User: The target is the ArnR1-like winged helix-turn-helix domain-containing protein from Thermocladium, possibly just one domain of it.

Target sequence: MEHVVQHVLTVLQFNSAVSKEHSIRVRDLARLINMGEDELRRIINDLSSNGYVELIDDAVFLTRKGMMRVMSKFS

Starting binder: SLSEREMSPRQRENNRLILKQLFRDNPEVQRALAEFFSRDRITVRELVRFLYRLAERYDLSEEERRAALSFARRLEAAA

The two are predicted to dock like this:
Amino acid sequence: MEHVVQHVLTVLQFNSAVSKEHSIRVRDLARLINMGEDELRRIINDLSSNGYVELIDDAVFLTRKGMMRVMSKFS
Amino acid sequence: SLSEREMSPRQRENNRLILKQLFRDNPEVQRALAEFFSRDRITVRELVRFLYRLAERYDLSEEERRAALSFARRLEAAA
Repeated sequence: MEHVVQHVLTVLQFNSAVSKEHSIRVRDLARLINMGEDELRRIINDLSSNGYVELIDDAVFLTRKGMMRVMSKFS
Repeated sequence: SLSEREMSPRQRENNRLILKQLFRDNPEVQRALAEFFSRDRITVRELVRFLYRLAERYDLSEEERRAALSFARRLEAAA
């Protein structure tokens, strides 16, 4: 789970999904990471409830907290 | 050692967008970012130096200072 969560967040950051304007639709993100859409929605919902991402109009982007989570793995 | 190589257009735009959002609530930093990214050519080393200057010389919140330092460390680790 932790590896999958970090992977989702990292893919969002590398694709500049850091604002609503640059958000990625859940279906497109599922294709990018080769994951089932239902599994990805569960992960995104958990990330959203913890403040790492926002899900608006079926598109997702990193919050500042999410961006910091991605960067904390590079030390 | 830091990369002396110019950032690719994709790297440059990705870094610009991330930093714009990390510091979205700080108008002085927003102006500094706009000026920094207005250059024709930017190296990774120059961006790392800029981020350390932000952390040292700007009125940053604790969260903003952590963001500047963490971003700089990420760039250094990738070099």

Every structure and binding effect here is computed rather than measured.

Where does the binder mutant Arg10Lys, Leu17Glu, Asp25Trp, Arg66Asn land relative to the start? Leu17 rests on target His22, Asp25 pairs with target Arg64, and both arginines only graze the target.

Reply: Far below it, as predicted. No reliable bound structure emerges. Charging a nonpolar contact and removing a salt bridge are plausible causes. The start remains the baseline.

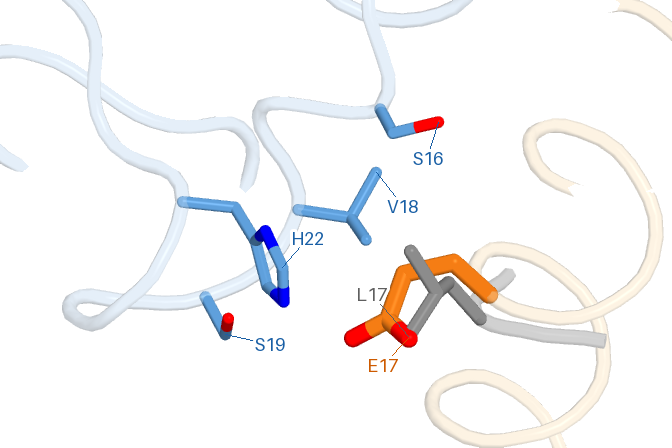
Leu17Glu near target Ser16, Val18, Ser19 and His22, with the old side chain gray, the new one orange and target residues blue. Dashes in these pictures mark polar contacts in a single prediction; the text follows the consensus of the predictions, so the two can differ.

User: State whether Arg10His, Leu17Ile, Ile18Val and Arg74Ala together favour binding. Arg10 grazes target Phe14 and Asn15, while the others lie against target His22, Gln13 and Phe74, respectively.

Reply: They are predicted to be favourable, and become the baseline. Ile17 adds target Ser16, Val18 and Ala74 keep their partners, and binder Asn14 and Ala77 gain target Phe14 and Phe74, respectively. Smaller side chains may let both helices settle closer.

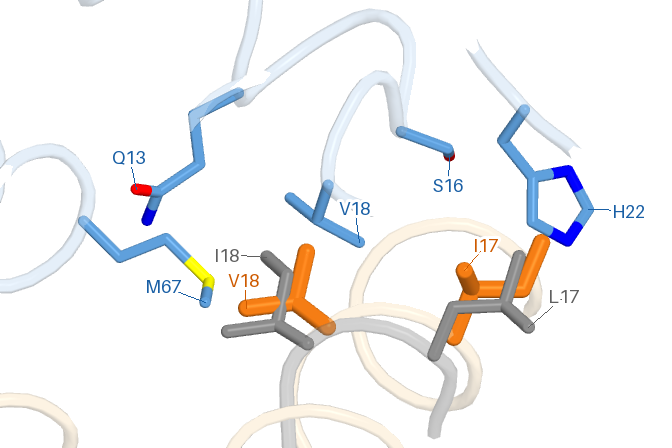
Leu17Ile and Ile18Val beside target Gln13, Ser16 and His22.

User: Would Asn14Tyr, Val18Leu and Phe71Val hurt binding? Asn14 hydrogen-bonds to target Ser16 and the Gln13 and Phe14 backbone. Val18 touches target Gln13, and Phe71 target Met71.

Reply: Yes, they're predicted to hurt badly. Tyr14 bonds to Gln13 but loses the backbone and Ser16 bonds. Leu18 adds target Met67, and Val71 still meets Met71. A bulky ring probably cannot reproduce asparagine's compact bonding.

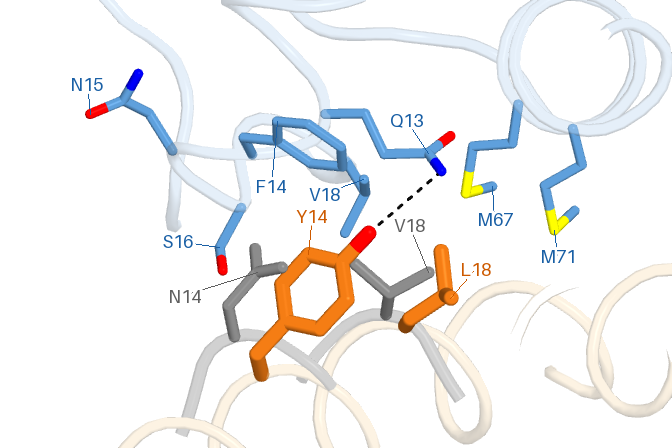
Asn14Tyr and Val18Leu near target Gln13, Phe14, Ser16 and Met67.

User: Is the Asp40Glu, Glu64Asp, Ser70Ala mutant going to bind worse? Only Ser70 touches the target, brushing Met68 and Met71.

Reply: No, better in the model, so it becomes the baseline. Asp64 forms a salt bridge with target Arg64, Ala70 nestles against Met71, and Glu40 stays clear. The shorter acid may be better placed, and a methyl should suit methionine more than a hydroxyl does.

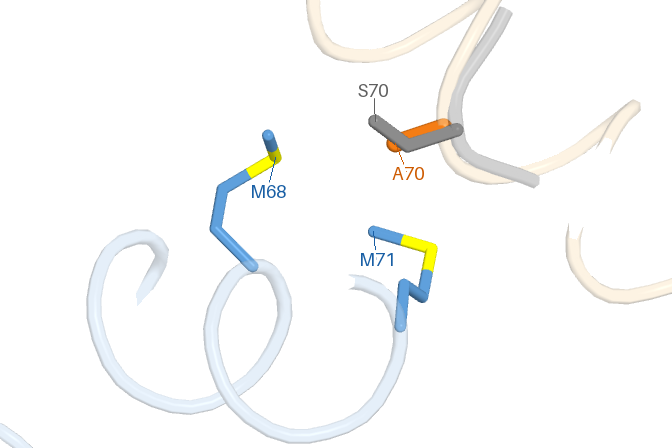
Ser70Ala beside target Met68 and Met71.

User: Are Ile17Met, Arg66Asp and Phe71Tyr expected to enhance or reduce affinity? Ile17 contacts target Ser16 and His22, Arg66 skims target Met68, and Phe71 meets target Met71.

Reply: Expected to do neither, so the baseline stays. Each replacement keeps those contacts, though binder Ala70 loses Met71. Methionine at 17 and tyrosine at 71 seem tolerable, perhaps because they preserve nonpolar and aromatic surface.

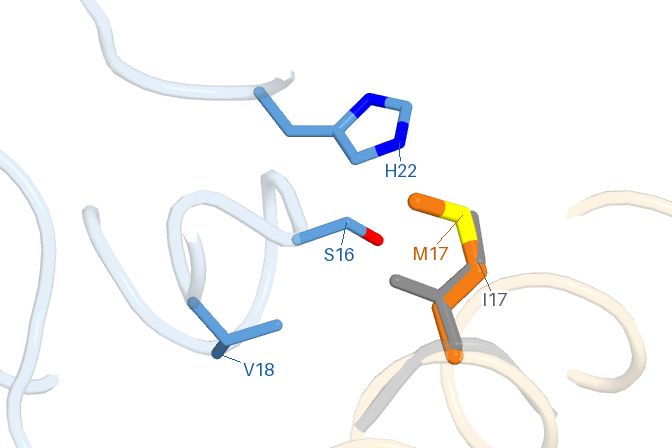
Ile17Met near target Ser16, Val18 and His22.

User: Where does Asp64Glu, Arg73Asn, Ala74Pro land against the baseline? Asp64 pairs with target Arg64, Arg73 brushes target Phe74 and Ser75, and Ala74 sits against target Met71 and Phe74.

Reply: Below it, by prediction. The salt bridge goes, Asn73 loses contact, Pro74 only skims Met71, and binder Ala77 leaves Phe74. Proline probably distorts the fourth helix.

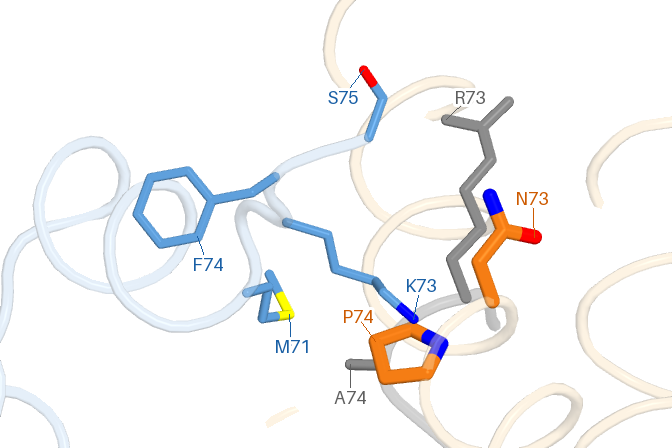
Ala74Pro and Arg73Asn near target Met71, Phe74 and Ser75.

User: Is Leu22Ile, Asp64Pro, Arg66Ala, Phe71Tyr favourable or unfavourable? Leu22 lies on target Met67 and Met71, and its backbone bonds to target Arg64. The others contact target Arg64, Met68 and Met71, respectively.

Reply: Strongly unfavourable in the prediction, with no convincing complex. Proline removes an acid and may disrupt the helix, while isoleucine's early branch may fit the methionines poorly.

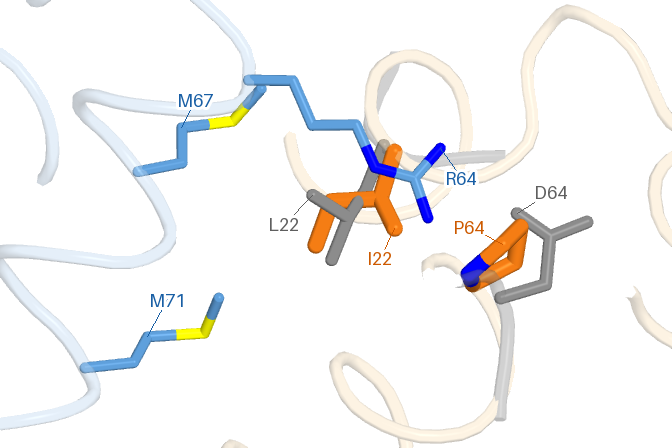
Leu22Ile and Asp64Pro, laid onto the baseline's pose, near target Arg64, Met67 and Met71.

User: Would His10Val, Phe71Leu, Arg73Phe and Ala74Trp hurt? His10 and Arg73 make glancing contacts, Phe71 and Ala74 share target Met71, and Ala74 also meets target Phe74.

Reply: Yes, severely, according to the model. Leu71 keeps Met71, and Trp74 spreads across target Gln13, Phe14, Val70, Met71 and Phe74. However, binder Asn14 and Val18 lose their hold on Gln13, suggesting that tryptophan crowds the first helix aside.

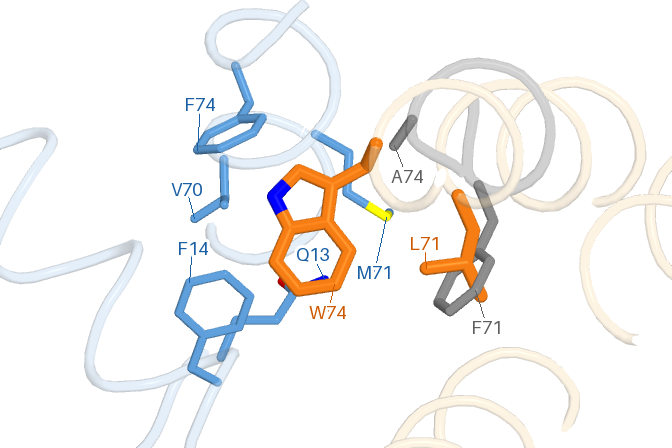
Ala74Trp and Phe71Leu among target Gln13, Phe14, Val70, Met71 and Phe74.

User: Will Asp64Gln, Ala67Val, Phe71Gln bind worse? Asp64 pairs with target Arg64, Ala67 grazes target Arg64 and Met68, and Phe71 covers target Met71.

Reply: Yes, far worse is the prediction. Val67 gains a firmer contact with Met68, but Gln64 loses the salt bridge. Gln71 still reaches Met71, though a polar amide is probably a poor substitute for the ring.

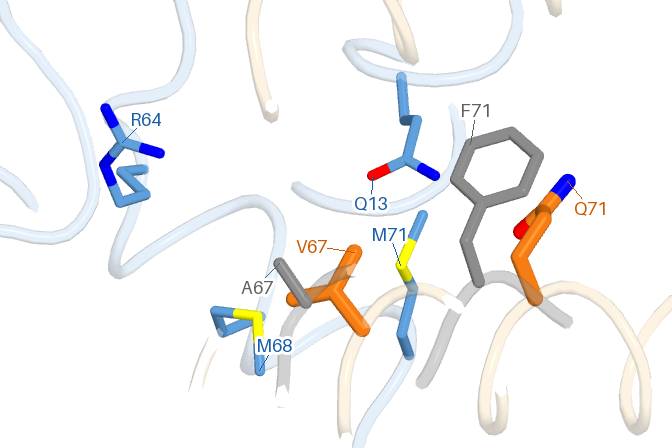
Ala67Val and Phe71Gln near target Arg64, Met68 and Met71.

User: Should Ser3Leu, Glu13Arg, Glu28Ala and Arg66Glu raise or lower affinity? Only Arg66 reaches the target, lightly, at Met68.

Reply: They are expected to raise it, and become the baseline. Glu66 settles onto Met68, Arg13 brushes target Ser16 and His22, and the other two stay clear. Binder Asn14 loses its bond to the target Phe14 backbone. Swapping a base for an acid may suit the region near target Arg64, but no mutation is tested alone.

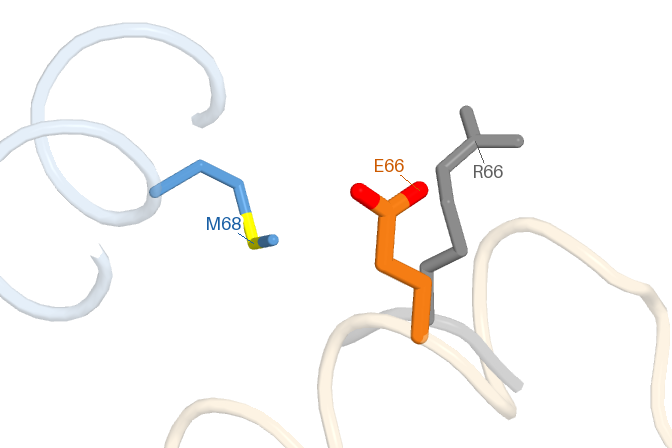
Arg66Glu beside target Met68.

User: Where does Asp64Ser, Glu66Gly, Ala67Met, Ala74Val land? The acids contact target Arg64 and Met68, Ala67 skims both, and Ala74 touches target Met71 and Phe74.

Reply: Below the baseline, as modelled. Met67 lies against target Arg64 and Met68, Val74 adds target Phe14, and binder Asp25 pairs with Arg64. These gains apparently cannot offset the lost contacts at 64 and 66, or glycine's tendency to loosen helices.

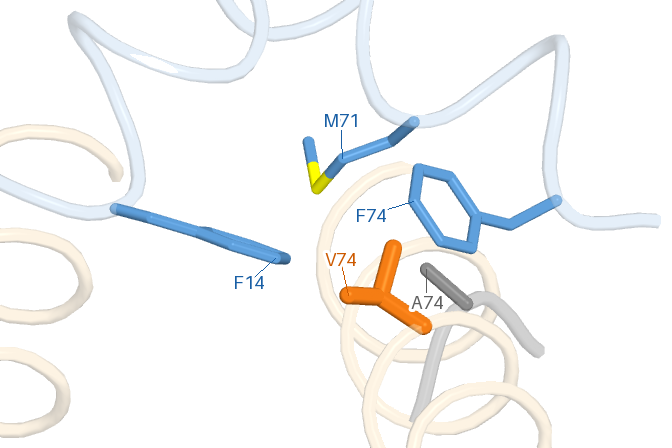
Ala74Val near target Phe14, Met71 and Phe74.

User: State whether Glu63Asn, Glu66Leu, Ala67Leu, Phe71Tyr is favourable. Glu63 holds target Arg64 by a salt bridge and a backbone hydrogen bond. Glu66 meets target Met68, Ala67 grazes that patch, and Phe71 meets target Met71.

Reply: Unfavourable, the model says. Leu67 contacts Arg64 and Met68, and Tyr71 keeps Met71, but Leu66 loses contact and Asn63 hardly reaches Arg64. Binder Leu22 also loses its backbone bond. A weaker grip on the arginine is a likely cause.

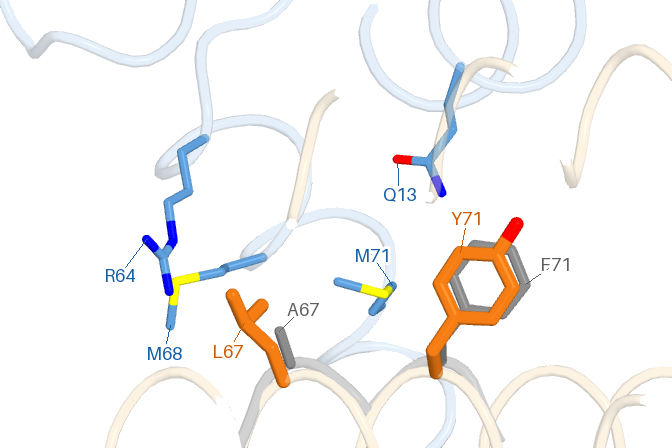
Ala67Leu and Phe71Tyr near target Arg64, Met68 and Met71.

User: Would Ile17Leu, Asp64Asn and Glu66Phe hurt? Ile17 touches target Ser16 and His22, and the acids touch target Arg64 and Met68, respectively.

Reply: Yes, they're predicted to. Leu17 and Phe66 keep their partners, but Asn64 offers only a hydrogen bond, and binder Ala70 loses target Met71. Removing two negative charges near Arg64 may be responsible.

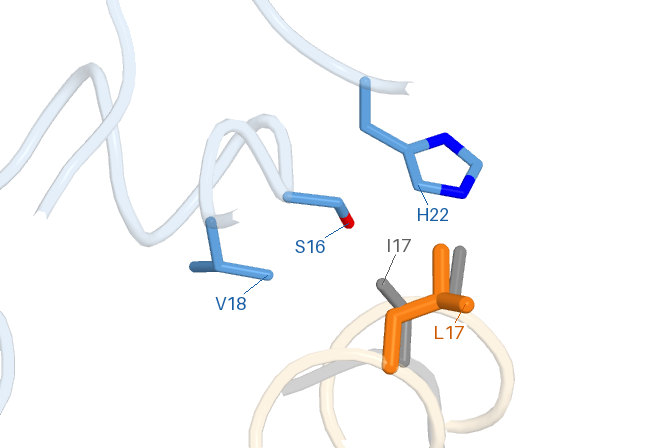
Ile17Leu beside target Ser16, Val18 and His22.

User: Is Ser8Thr, Asn14His, Gln21Glu, Phe71Ala going to bind worse? Ser8 makes no contact, Asn14 bonds to target Gln13 and Ser16, Gln21 rests on target Val18, and Phe71 on target Met71.

Reply: Yes, worse in the prediction. Glu21 adds target Ser19 and His14 keeps Ser16, but the Gln13 backbone bond disappears and Ala71 scarcely reaches Met71. Losing the ring probably leaves that methionine poorly covered.

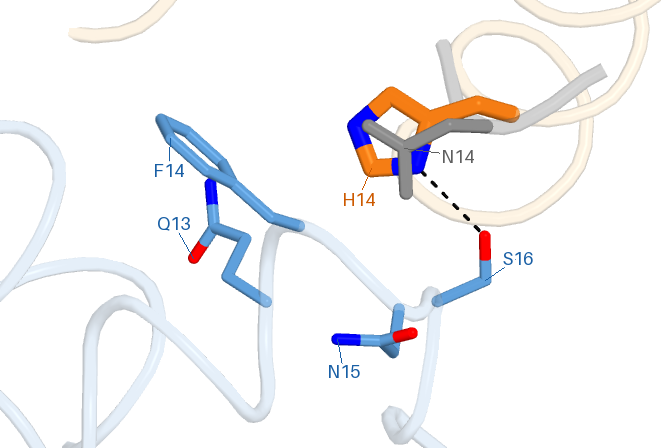
Asn14His near target Gln13, Phe14, Asn15 and Ser16.

User: Do Arg13Gln, Leu22His, Phe71Gln and Ala74Glu enhance or reduce affinity? Arg13 brushes target Ser16 and His22. The others all contact target Met71, with Leu22 also on target Arg64 and Met67, and Ala74 on target Phe74.

Reply: They are expected to reduce it sharply, leaving no dependable binding arrangement. Three polar replacements around one methionine probably spoil the hydrophobic centre.

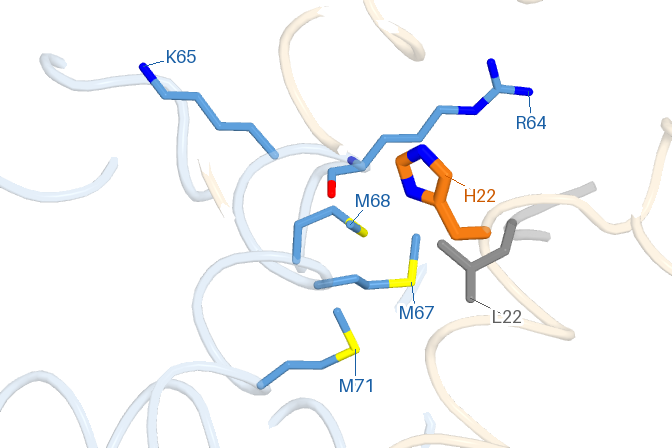
Leu22His near target Arg64, Met67 and Met71.

User: Where does Asn14Thr, Leu54Ile, Asp64Glu, Glu66Arg land? Asn14 bonds to target Gln13 and Ser16, Leu54 makes no contact, and the acids engage target Arg64 and Met68.

Reply: On par, by prediction, so the baseline stays. Thr14 keeps Ser16 and bonds to the target Phe14 backbone instead, so a small polar residue seems sufficient. Glu64 and Arg66 make only faint contacts. The contacts don't explain why this costs nothing overall, which cautions against treating either acid as essential.

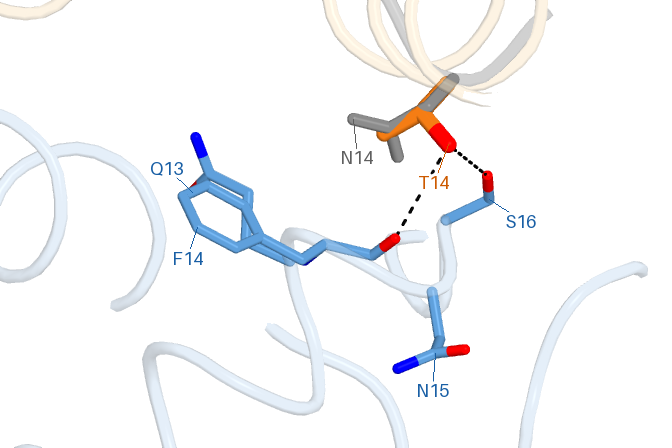
Asn14Thr near target Gln13, Phe14, Asn15 and Ser16.

User: Is His10Arg, Gln21Glu, Glu46Asp, Leu69Arg favourable or unfavourable? His10 grazes target Phe14, Gln21 rests on target Val18, and the others make no steady contact.

Reply: Unfavourable, as computed. Arg10 bonds to target Asn15 and Glu21 keeps Val18, while binder Asn14 shifts its backbone bond from Gln13 to Phe14. Charge beside a nonpolar valine may cost something, but the contacts give no clear explanation.

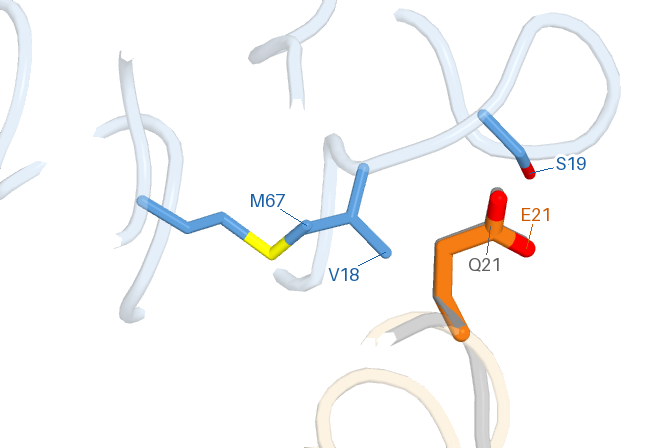
Gln21Glu near target Val18, Ser19 and Met67.

User: Which design is best overall, and what does this target want?

Reply: The baseline that last gained Ser3Leu, Glu13Arg, Glu28Ala and Arg66Glu is predicted to bind far better than the start, with a confidently modelled interface.

Final binder: SLLEREMSPHQRRNNRIVLKQLFRDNPAVQRALAEFFSRERITVRELVRFLYRLAERYDLSEEDREAALAFARALEAAA

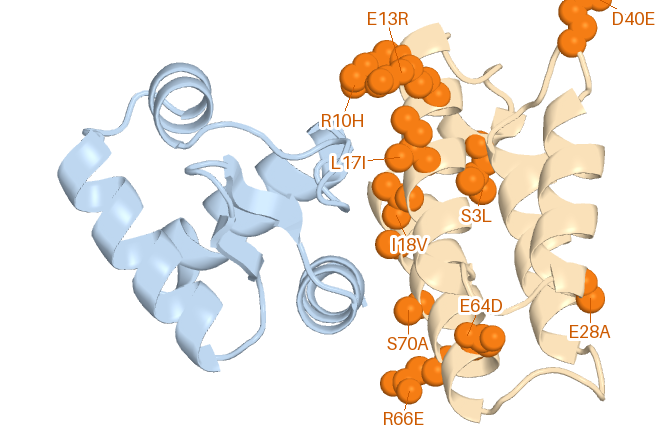
The final complex, with the target pale blue, the binder pale orange and side chains differing from the start as orange spheres.

The predictions favour a hydrophobic centre on target Met67 and Met71, built from binder Leu22 and an aromatic ring at 71. Alanines at 70, 74 and 77 let the fourth helix lie close to target Met71 and Phe74. Acids at binder 63 and 64 pair with target Arg64, and Glu66 rests on target Met68, though 64 and 66 show some latitude.

On the first helix, they favour a small hydrogen-bonding residue at 14 for target Ser16 and the nearby backbone, nonpolar residues at 17 and 18 against target His22 and Gln13, and neutral Gln21 on target Val18.

They disfavour proline in the fourth helix, bulk at 14 or 74, polar replacements around target Met71, and stripping acids from around target Arg64. Because mutations always come in groups, each single-position preference remains an inference.